A nanobody against a bacterial glutamate synthase alpha subunit C-terminal domain-containing protein

The surface this nanobody covers is one face of a helix late in the target's sequence, together with a neighbouring stretch of helix and loop. It mixes charged and polar side chains with hydrophobic ones.

Target sequence: MGVAILQPVNITFDGSVGYYCAGMIDGPTIRIKGSAGWGLAESMMNGTVIVEGCVGNGAAASIRGGTVVIHDDAAARLGVSMKGGLILVAGNCGYMAGFMAQKGIIIVCGDTGEAFADSMYESVCFVGGEIAELGNDAIIEEPTEEDLRFLTLTFSNYLPQKSEYLSNDVRQYKKIVSGRKLWNFNKKEREIWREAL

Starting nanobody: QVQLQESGGGLVQAGGSLRLSCKASGIISSSVATTWYRQAPGKERELVALISTVGMILTVDSVKGRFTISRDNVQNTVYLEMNNLKPEDTAVYYCNAVRVKTLEEYWGQGTQVTVSS

This is the structural model for those sequences.
Amino acid sequence: MGVAILQPVNITFDGSVGYYCAGMIDGPTIRIKGSAGWGLAESMMNGTVIVEGCVGNGAAASIRGGTVVIHDDAAARLGVSMKGGLILVAGNCGYMAGFMAQKGIIIVCGDTGEAFADSMYESVCFVGGEIAELGNDAIIEEPTEEDLRFLTLTFSNYLPQKSEYLSNDVRQYKKIVSGRKLWNFNKKEREIWREAL
Amino acid sequence: QVQLQESGGGLVQAGGSLRLSCKASGIISSSVATTWYRQAPGKERELVALISTVGMILTVDSVKGRFTISRDNVQNTVYLEMNNLKPEDTAVYYCNAVRVKTLEEYWGQGTQVTVSS
Repeated sequence: MGVAILQPVNITFDGSVGYYCAGMIDGPTIRIKGSAGWGLAESMMNGTVIVEGCVGNGAAASIRGGTVVIHDDAAARLGVSMKGGLILVAGNCGYMAGFMAQKGIIIVCGDTGEAFADSMYESVCFVGGEIAELGNDAIIEEPTEEDLRFLTLTFSNYLPQKSEYLSNDVRQYKKIVSGRKLWNFNKKEREIWREAL
Repeated sequence: QVQLQESGGGLVQAGGSLRLSCKASGIISSSVATTWYRQAPGKERELVALISTVGMILTVDSVKGRFTISRDNVQNTVYLEMNNLKPEDTAVYYCNAVRVKTLEEYWGQGTQVTVSS
């Protein structure tokens, strides 16, 4: 359902959907009032996907842009091989979220599973809850004040009004980046990359 | 045409208080996230406080407990209440508004706050 839609239209599913809903889309806004199965929004190029329930394995895999919002829990391999865009999970995520993510932002308001952000490159993750285990090469940094502003605006825009995470202090969030940033790039170059996202 | 107008700046003794106002015209204040920034001479502009469209508030640690941001939807105005002012708070204070859905951004012209010892 909702596969390969390339027009800026608004679509609402009044219930749950099966596997690979909203795959390969470019430009639509898709709201799912129930839950979604495996592969939600896989390979999305642009657009917005909002799921009011939970999602199965591999949600937002290989997205290149746009925004995927999950109001409840995600499962394993959230955002695997992400190449750009924004993923927001208001609840928890499972095993190997963010594996090999290259660019883009993943926000998990709750807890993560094991191997979180394993082999990540230039993507940035924010986690509000507990991280069961960081993946290879992933490290924790302190969020900047502009990171905290970004989180505040993003939560205000996308989280449901009843979300318990709207009342949480964004200063509690952990920022996860690749430890492979062995180059001492000046801060200006890093800021340019963040603005492009 | 969208405009943000800051007011309420001025000269105050250390320990004193000021209230800055950011009055919006051409846009509804509750439809945007509003941020106060400040810039001291020779320094980079820094974030001070933010109020979002749904009332989430962020206040930076250097002013936490002394500054309070709020919004009055009737007056279409965002306030920055500044208490226990210190000389290091001396700066031009700028109001910034962002339409969260489009990321359109608007700036005021700034208001000078000077805190004397």

All structures here are computed, and every effect on binding is a judgement drawn from a prediction model's rating of the interface, not a measurement. Numbering runs sequentially along each chain, without an antibody scheme. Changes are always in the nanobody, and each mutant is built on and compared with the current lead, the best design so far, which is initially the starting nanobody.

1. What does V54N/M56F/V98Y, in CDR2 and CDR3, do to the interface? The mutant ranks about the same and is not kept. N54 stays against target S156, as valine did, and adds hydrogen bonding that includes the backbone. F56 retains methionine's contact with target F155 and L166 but trades T152 for S156. Y98 lies against target L153, whereas valine only grazed R149. An aromatic ring seems acceptable at 56, yet the new contacts bring no net gain.

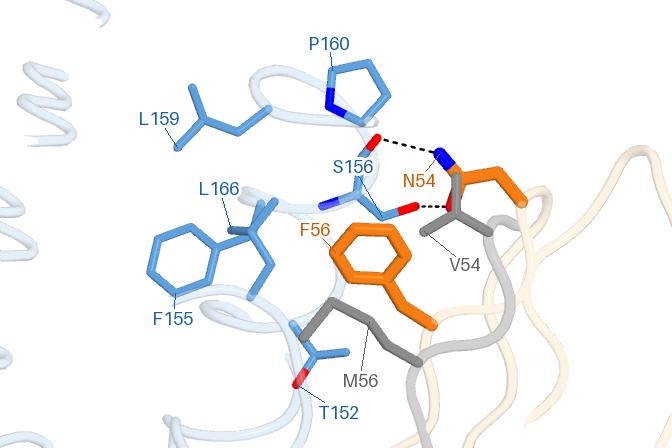
M56F and V54N near target T152, F155, S156 and L166, with old side chains gray, new ones orange and target residues blue. These views use one predicted model apiece and draw its polar contacts as dashes; some don't hold up in repeat predictions, and the text doesn't count them.

2. How does T35N/E105L, in CDR1 and CDR3, compare? It ranks far lower, and the model cannot place it reliably. In the current lead, T35 hydrogen-bonds to target R149 and E105 sits at that arginine's fringe. Asparagine alters the reach of the hydrogen-bonding group and leucine removes a nearby negative charge, so either could unsettle R149's surroundings.

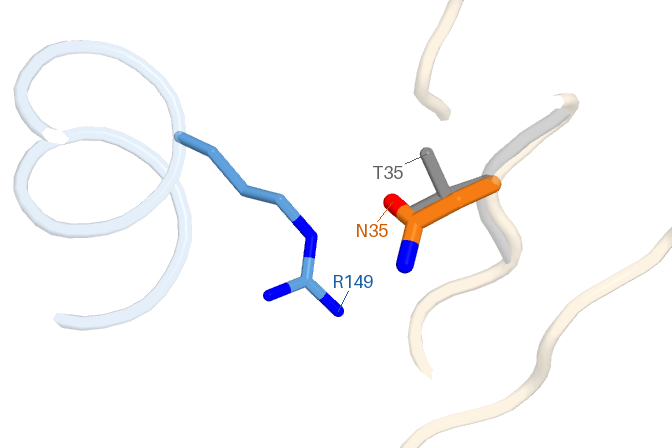
T35N beside target R149, with the mutant overlaid on the lead's pose.

3. What follows from A33T/V54A/M56T, in CDR1 and CDR2? Computed binding drops sharply, with no dependable pose. A33 has only a glancing contact with target L153, but V54 rests on target S156 and M56 spans T152, F155 and L166. Shortening both CDR2 side chains probably leaves that patch uncovered, though the changes cannot be judged separately.

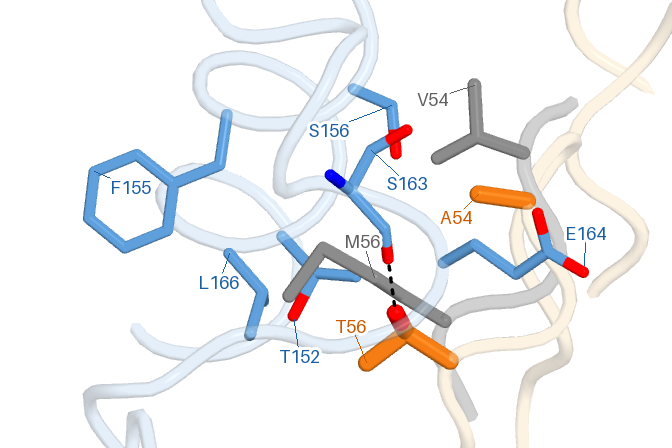
M56T and V54A near target T152, F155, S156 and L166.

4. Where does the CDR2 pair M56H/T59Q rank? Much worse, and its placement is uncertain. Histidine is a ring, like the phenylalanine tolerated earlier, but a more polar one, which may suit target F155 and L166 poorly. T59 hydrogen-bonds to target R171 through backbone, so the effect of swapping its side chain is harder to read.

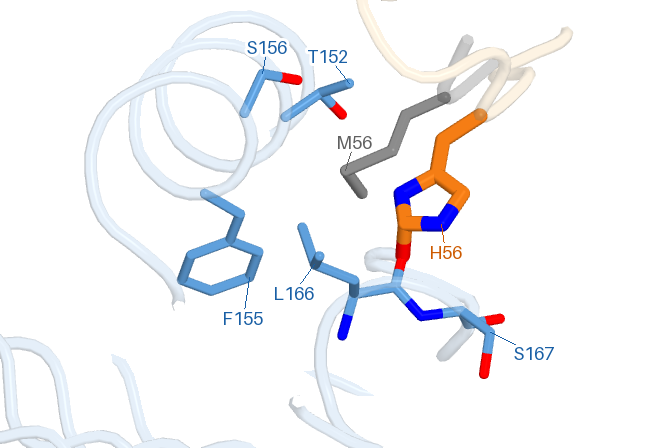
M56H near target T152, F155, S156 and L166.

5. What happens with L50G/T53D/M56R, all in CDR2? The combination is predicted to weaken binding greatly, and no convincing complex forms. Glycine removes the side chain with which L50 covers target R149 and T152. Arginine brings a charge to the largely hydrophobic site of M56, and aspartate brings another where T53 skims target S156. Lost packing and poorly solvated charge are both plausible causes.

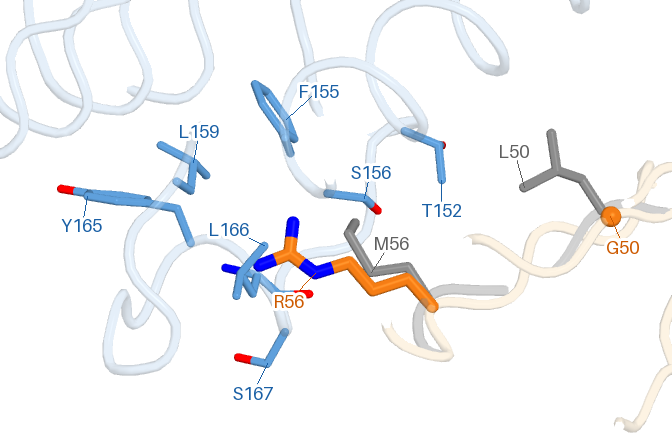
M56R and L50G near target T152, F155 and L166, overlaid on the lead's pose.

6. What is the effect of the CDR3 tyrosines in R99Y/L103Y? The ranking is essentially unchanged, so the current lead stands. Neither position holds a lasting contact with the target before or after. Elsewhere, nanobody V54 reaches target Q161 and V100 reaches L153, without evident benefit.

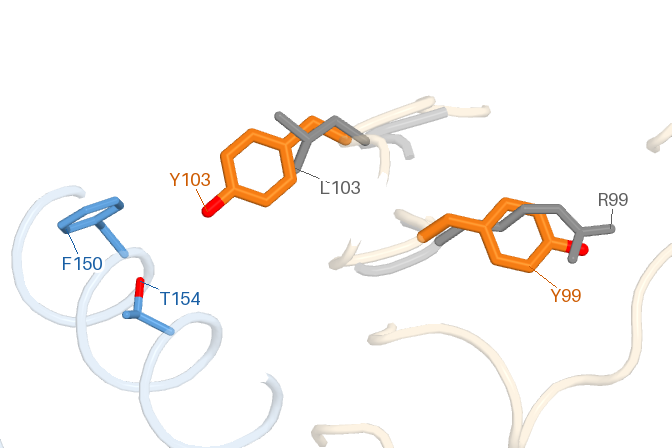
L103Y and R99Y with target F150 and T154.

7. How does L58V/N96R/E105Y, in CDR2 and CDR3, fare? It is far inferior by the score and has no trustworthy pose. L58 leans on target L148, which the shorter valine may not reach. N96 hydrogen-bonds to target R149, so arginine here would set like charges together, just as tyrosine removes the nearby acid E105.

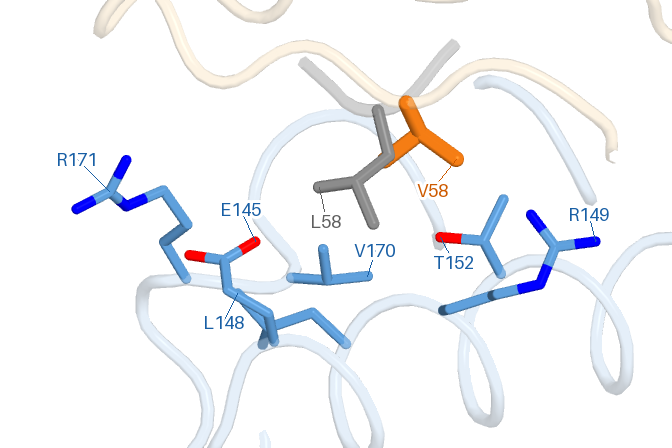
L58V near target L148, R149, T152 and R171.

8. What does L50K/T59R do in CDR2? Computed binding goes down steeply, and the nanobody finds no settled position. Lysine replaces the leucine lying against target R149 and T152, while arginine replaces the threonine linked to target R171 by a backbone hydrogen bond. Each puts positive charge near a target arginine, which suggests repulsion.

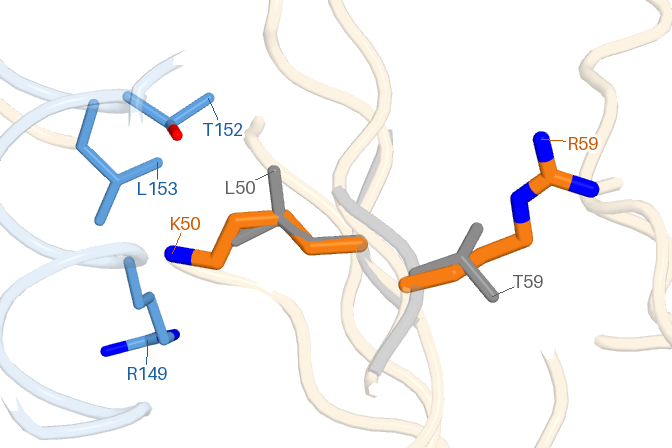
L50K and T59R with target R149, T152 and L153, overlaid on the lead's pose.

9. How do the uncharged CDR2 changes L50V/S52F/L58I perform? They rank far worse, without a reliable pose. Phenylalanine cannot make the side-chain hydrogen bond of S52 to target S156, and it needs much more room. Valine and isoleucine branch closer to the backbone than leucine, which may spoil the fit of 50 against target R149 and T152, and of 58 against L148.

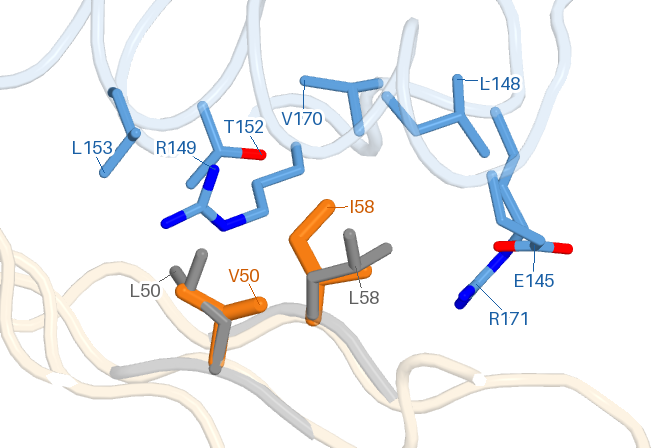
L58I and L50V near target L148, R149 and T152, overlaid on the lead's pose.

10. What comes of L50F/N96K, in CDR2 and CDR3? A large weakening of binding is predicted, and the pose is unresolved. L50 and N96 both meet target R149, the first by packing and the second by hydrogen bonding. Phenylalanine may crowd this spot, and lysine may repel the arginine.

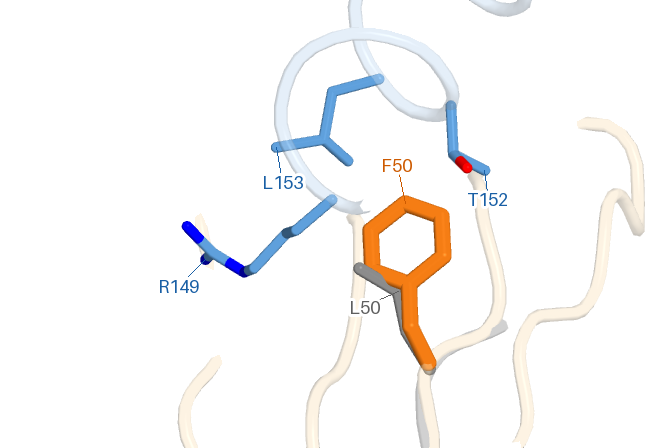
L50F near target R149, T152 and L153, overlaid on the lead's pose.

11. Where does T53N/K101S/L103Y, in CDR2 and CDR3, land? It ranks higher and becomes the current lead. N53 brushes target S156 just as threonine did, and S101 gives up lysine's faint contact with target N157. Y103 reaches target L197, where leucine had no stable partner, and nanobody V100 gains a backbone hydrogen bond to N157. CDR3 may be seated better, but L103Y also appeared in the neutral sixth mutant and cannot take the credit alone.

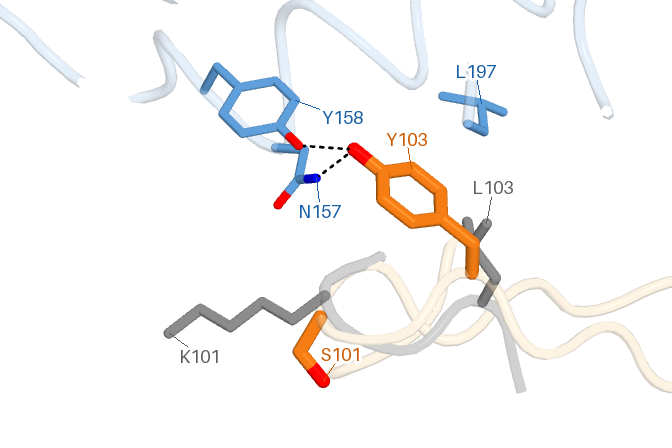
L103Y and K101S with target N157, Y158 and L197.

12. What does R99Y/E104L do in CDR3? Computed binding goes up, and both changes are carried forward. Neither position touches the target consistently, before or after, but nanobody V98 and V100 now rest on target L153. Replacing these charged residues may help indirectly, by shifting how the loop presents its valines.

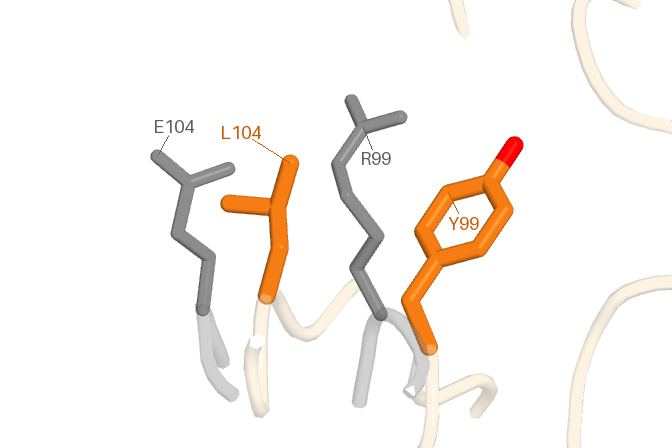
R99Y and E104L, with no target residue close enough to be drawn.

13. How does S29L/S101D, in CDR1 and CDR3, compare? It is superior by the score and takes over as the current lead. Position 29 has no lasting target contact with either side chain, and D101, like the serine in the previous lead, only skims target N157. Nanobody Y103 now lies on target L153, while T35 loses its hydrogen bond to R149. Fuller cover of L153 may help, though the contacts do not show how these changes produce it.

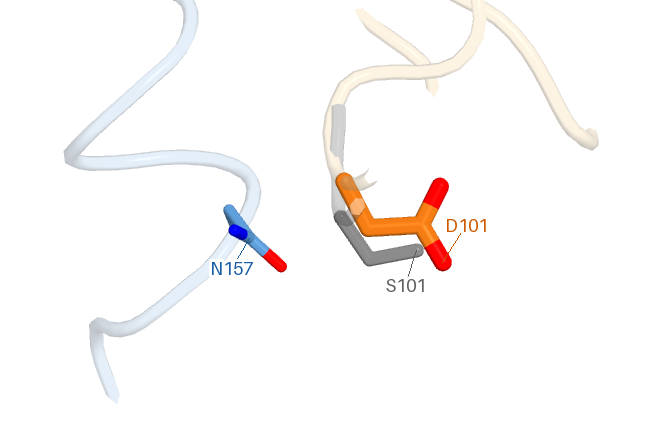
S101D beside target N157.

14. What results from A33L/L58I/Y103R, one change in each CDR? The mutant ranks far lower and cannot be placed with confidence. Arginine replaces the ring lying on target L153, and leucine adds bulk where A33 just reaches the same residue. Isoleucine reshapes position 58, which by now contacts target L148 and R171. Disruption around either hydrophobic contact could account for the fall.

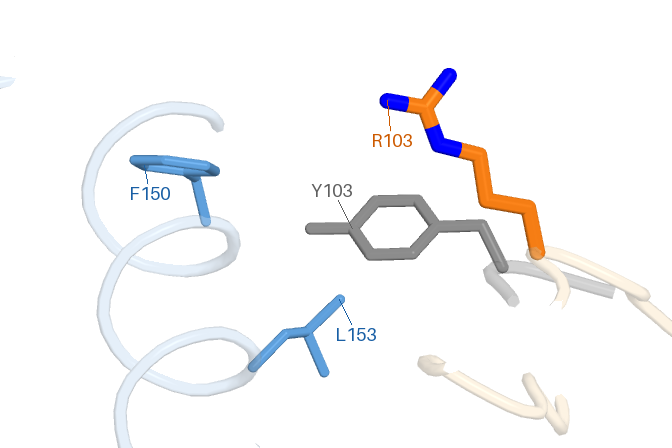
Y103R near target F150 and L153, overlaid on the lead's pose.

15. What is the effect of S52T/V54L/V100Y, in CDR2 and CDR3? It ranks much worse, though a pose is still predicted. T52 keeps the hydrogen bond to target S156 and adds packing, and Y100 covers target L153, S156 and N157 as valine did. L54 keeps S156 but loses L166, while nanobody M56 leaves target F155 and L58 leaves R171. The larger side chains may push CDR2 out of place. Hydrogen bonds gained from T35 to target R149 and from N53 to S156 do not compensate.

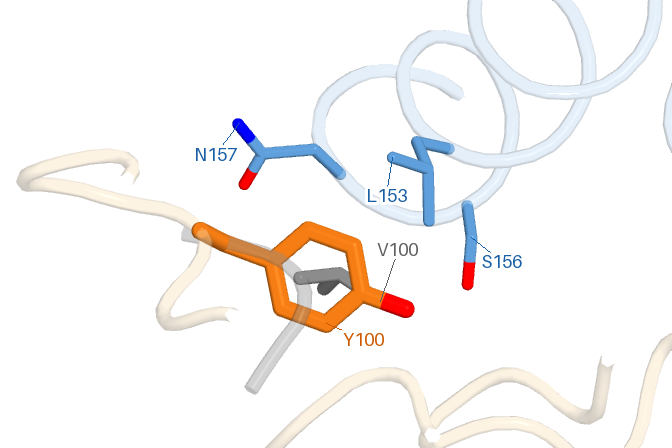
V100Y against target L153, S156 and N157.

The best design is the thirteenth mutant, which carries S29L/T53N/R99Y/K101D/L103Y/E104L relative to the start. It ranks far higher than the starting nanobody, and its interface is predicted with confidence.

Final nanobody: QVQLQESGGGLVQAGGSLRLSCKASGIILSSVATTWYRQAPGKERELVALISNVGMILTVDSVKGRFTISRDNVQNTVYLEMNNLKPEDTAVYYCNAVYVDTYLEYWGQGTQVTVSS

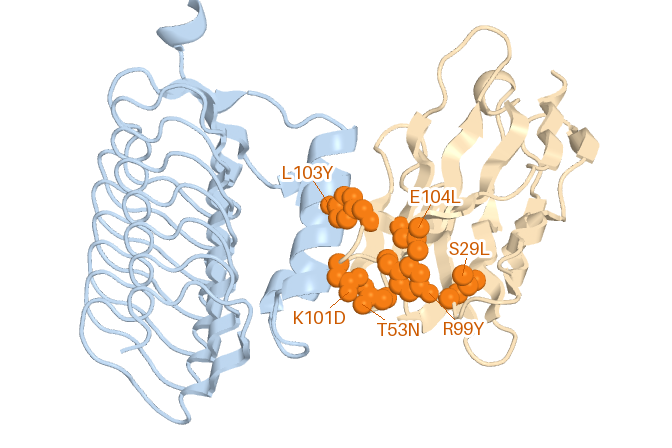
The whole final complex, with the target pale blue, the nanobody pale orange and side chains that differ from the start as orange spheres.

For this target, the predictions favor neutral partners around R149: hydrogen bonds from nanobody Y37 and N96, and packing from L47 and L50. CDR2 does best with leucines at 50 and 58, a small hydroxyl side chain at 52 for target S156, a compact residue at 54, and a large hydrophobic one at 56 for target F155 and L166. Nanobody V98, V100 and Y103 supply hydrophobic cover for target L153. The framework adds salt bridges from D61 to target R171 and from K64 to target D169, although K64 also lies near R171 and nanobody E46 near target E145, both like-charge pairings.

The predictions argue against positive charge near the target's arginines, polar side chains at 56, reshaping the leucines at 50 and 58, and enlarging 52, 54 and 100 together. Since every mutant combines changes, these preferences are inferences. The predicted gains come from the edges of the interface, mostly CDR3, with the central contact residues left as they were.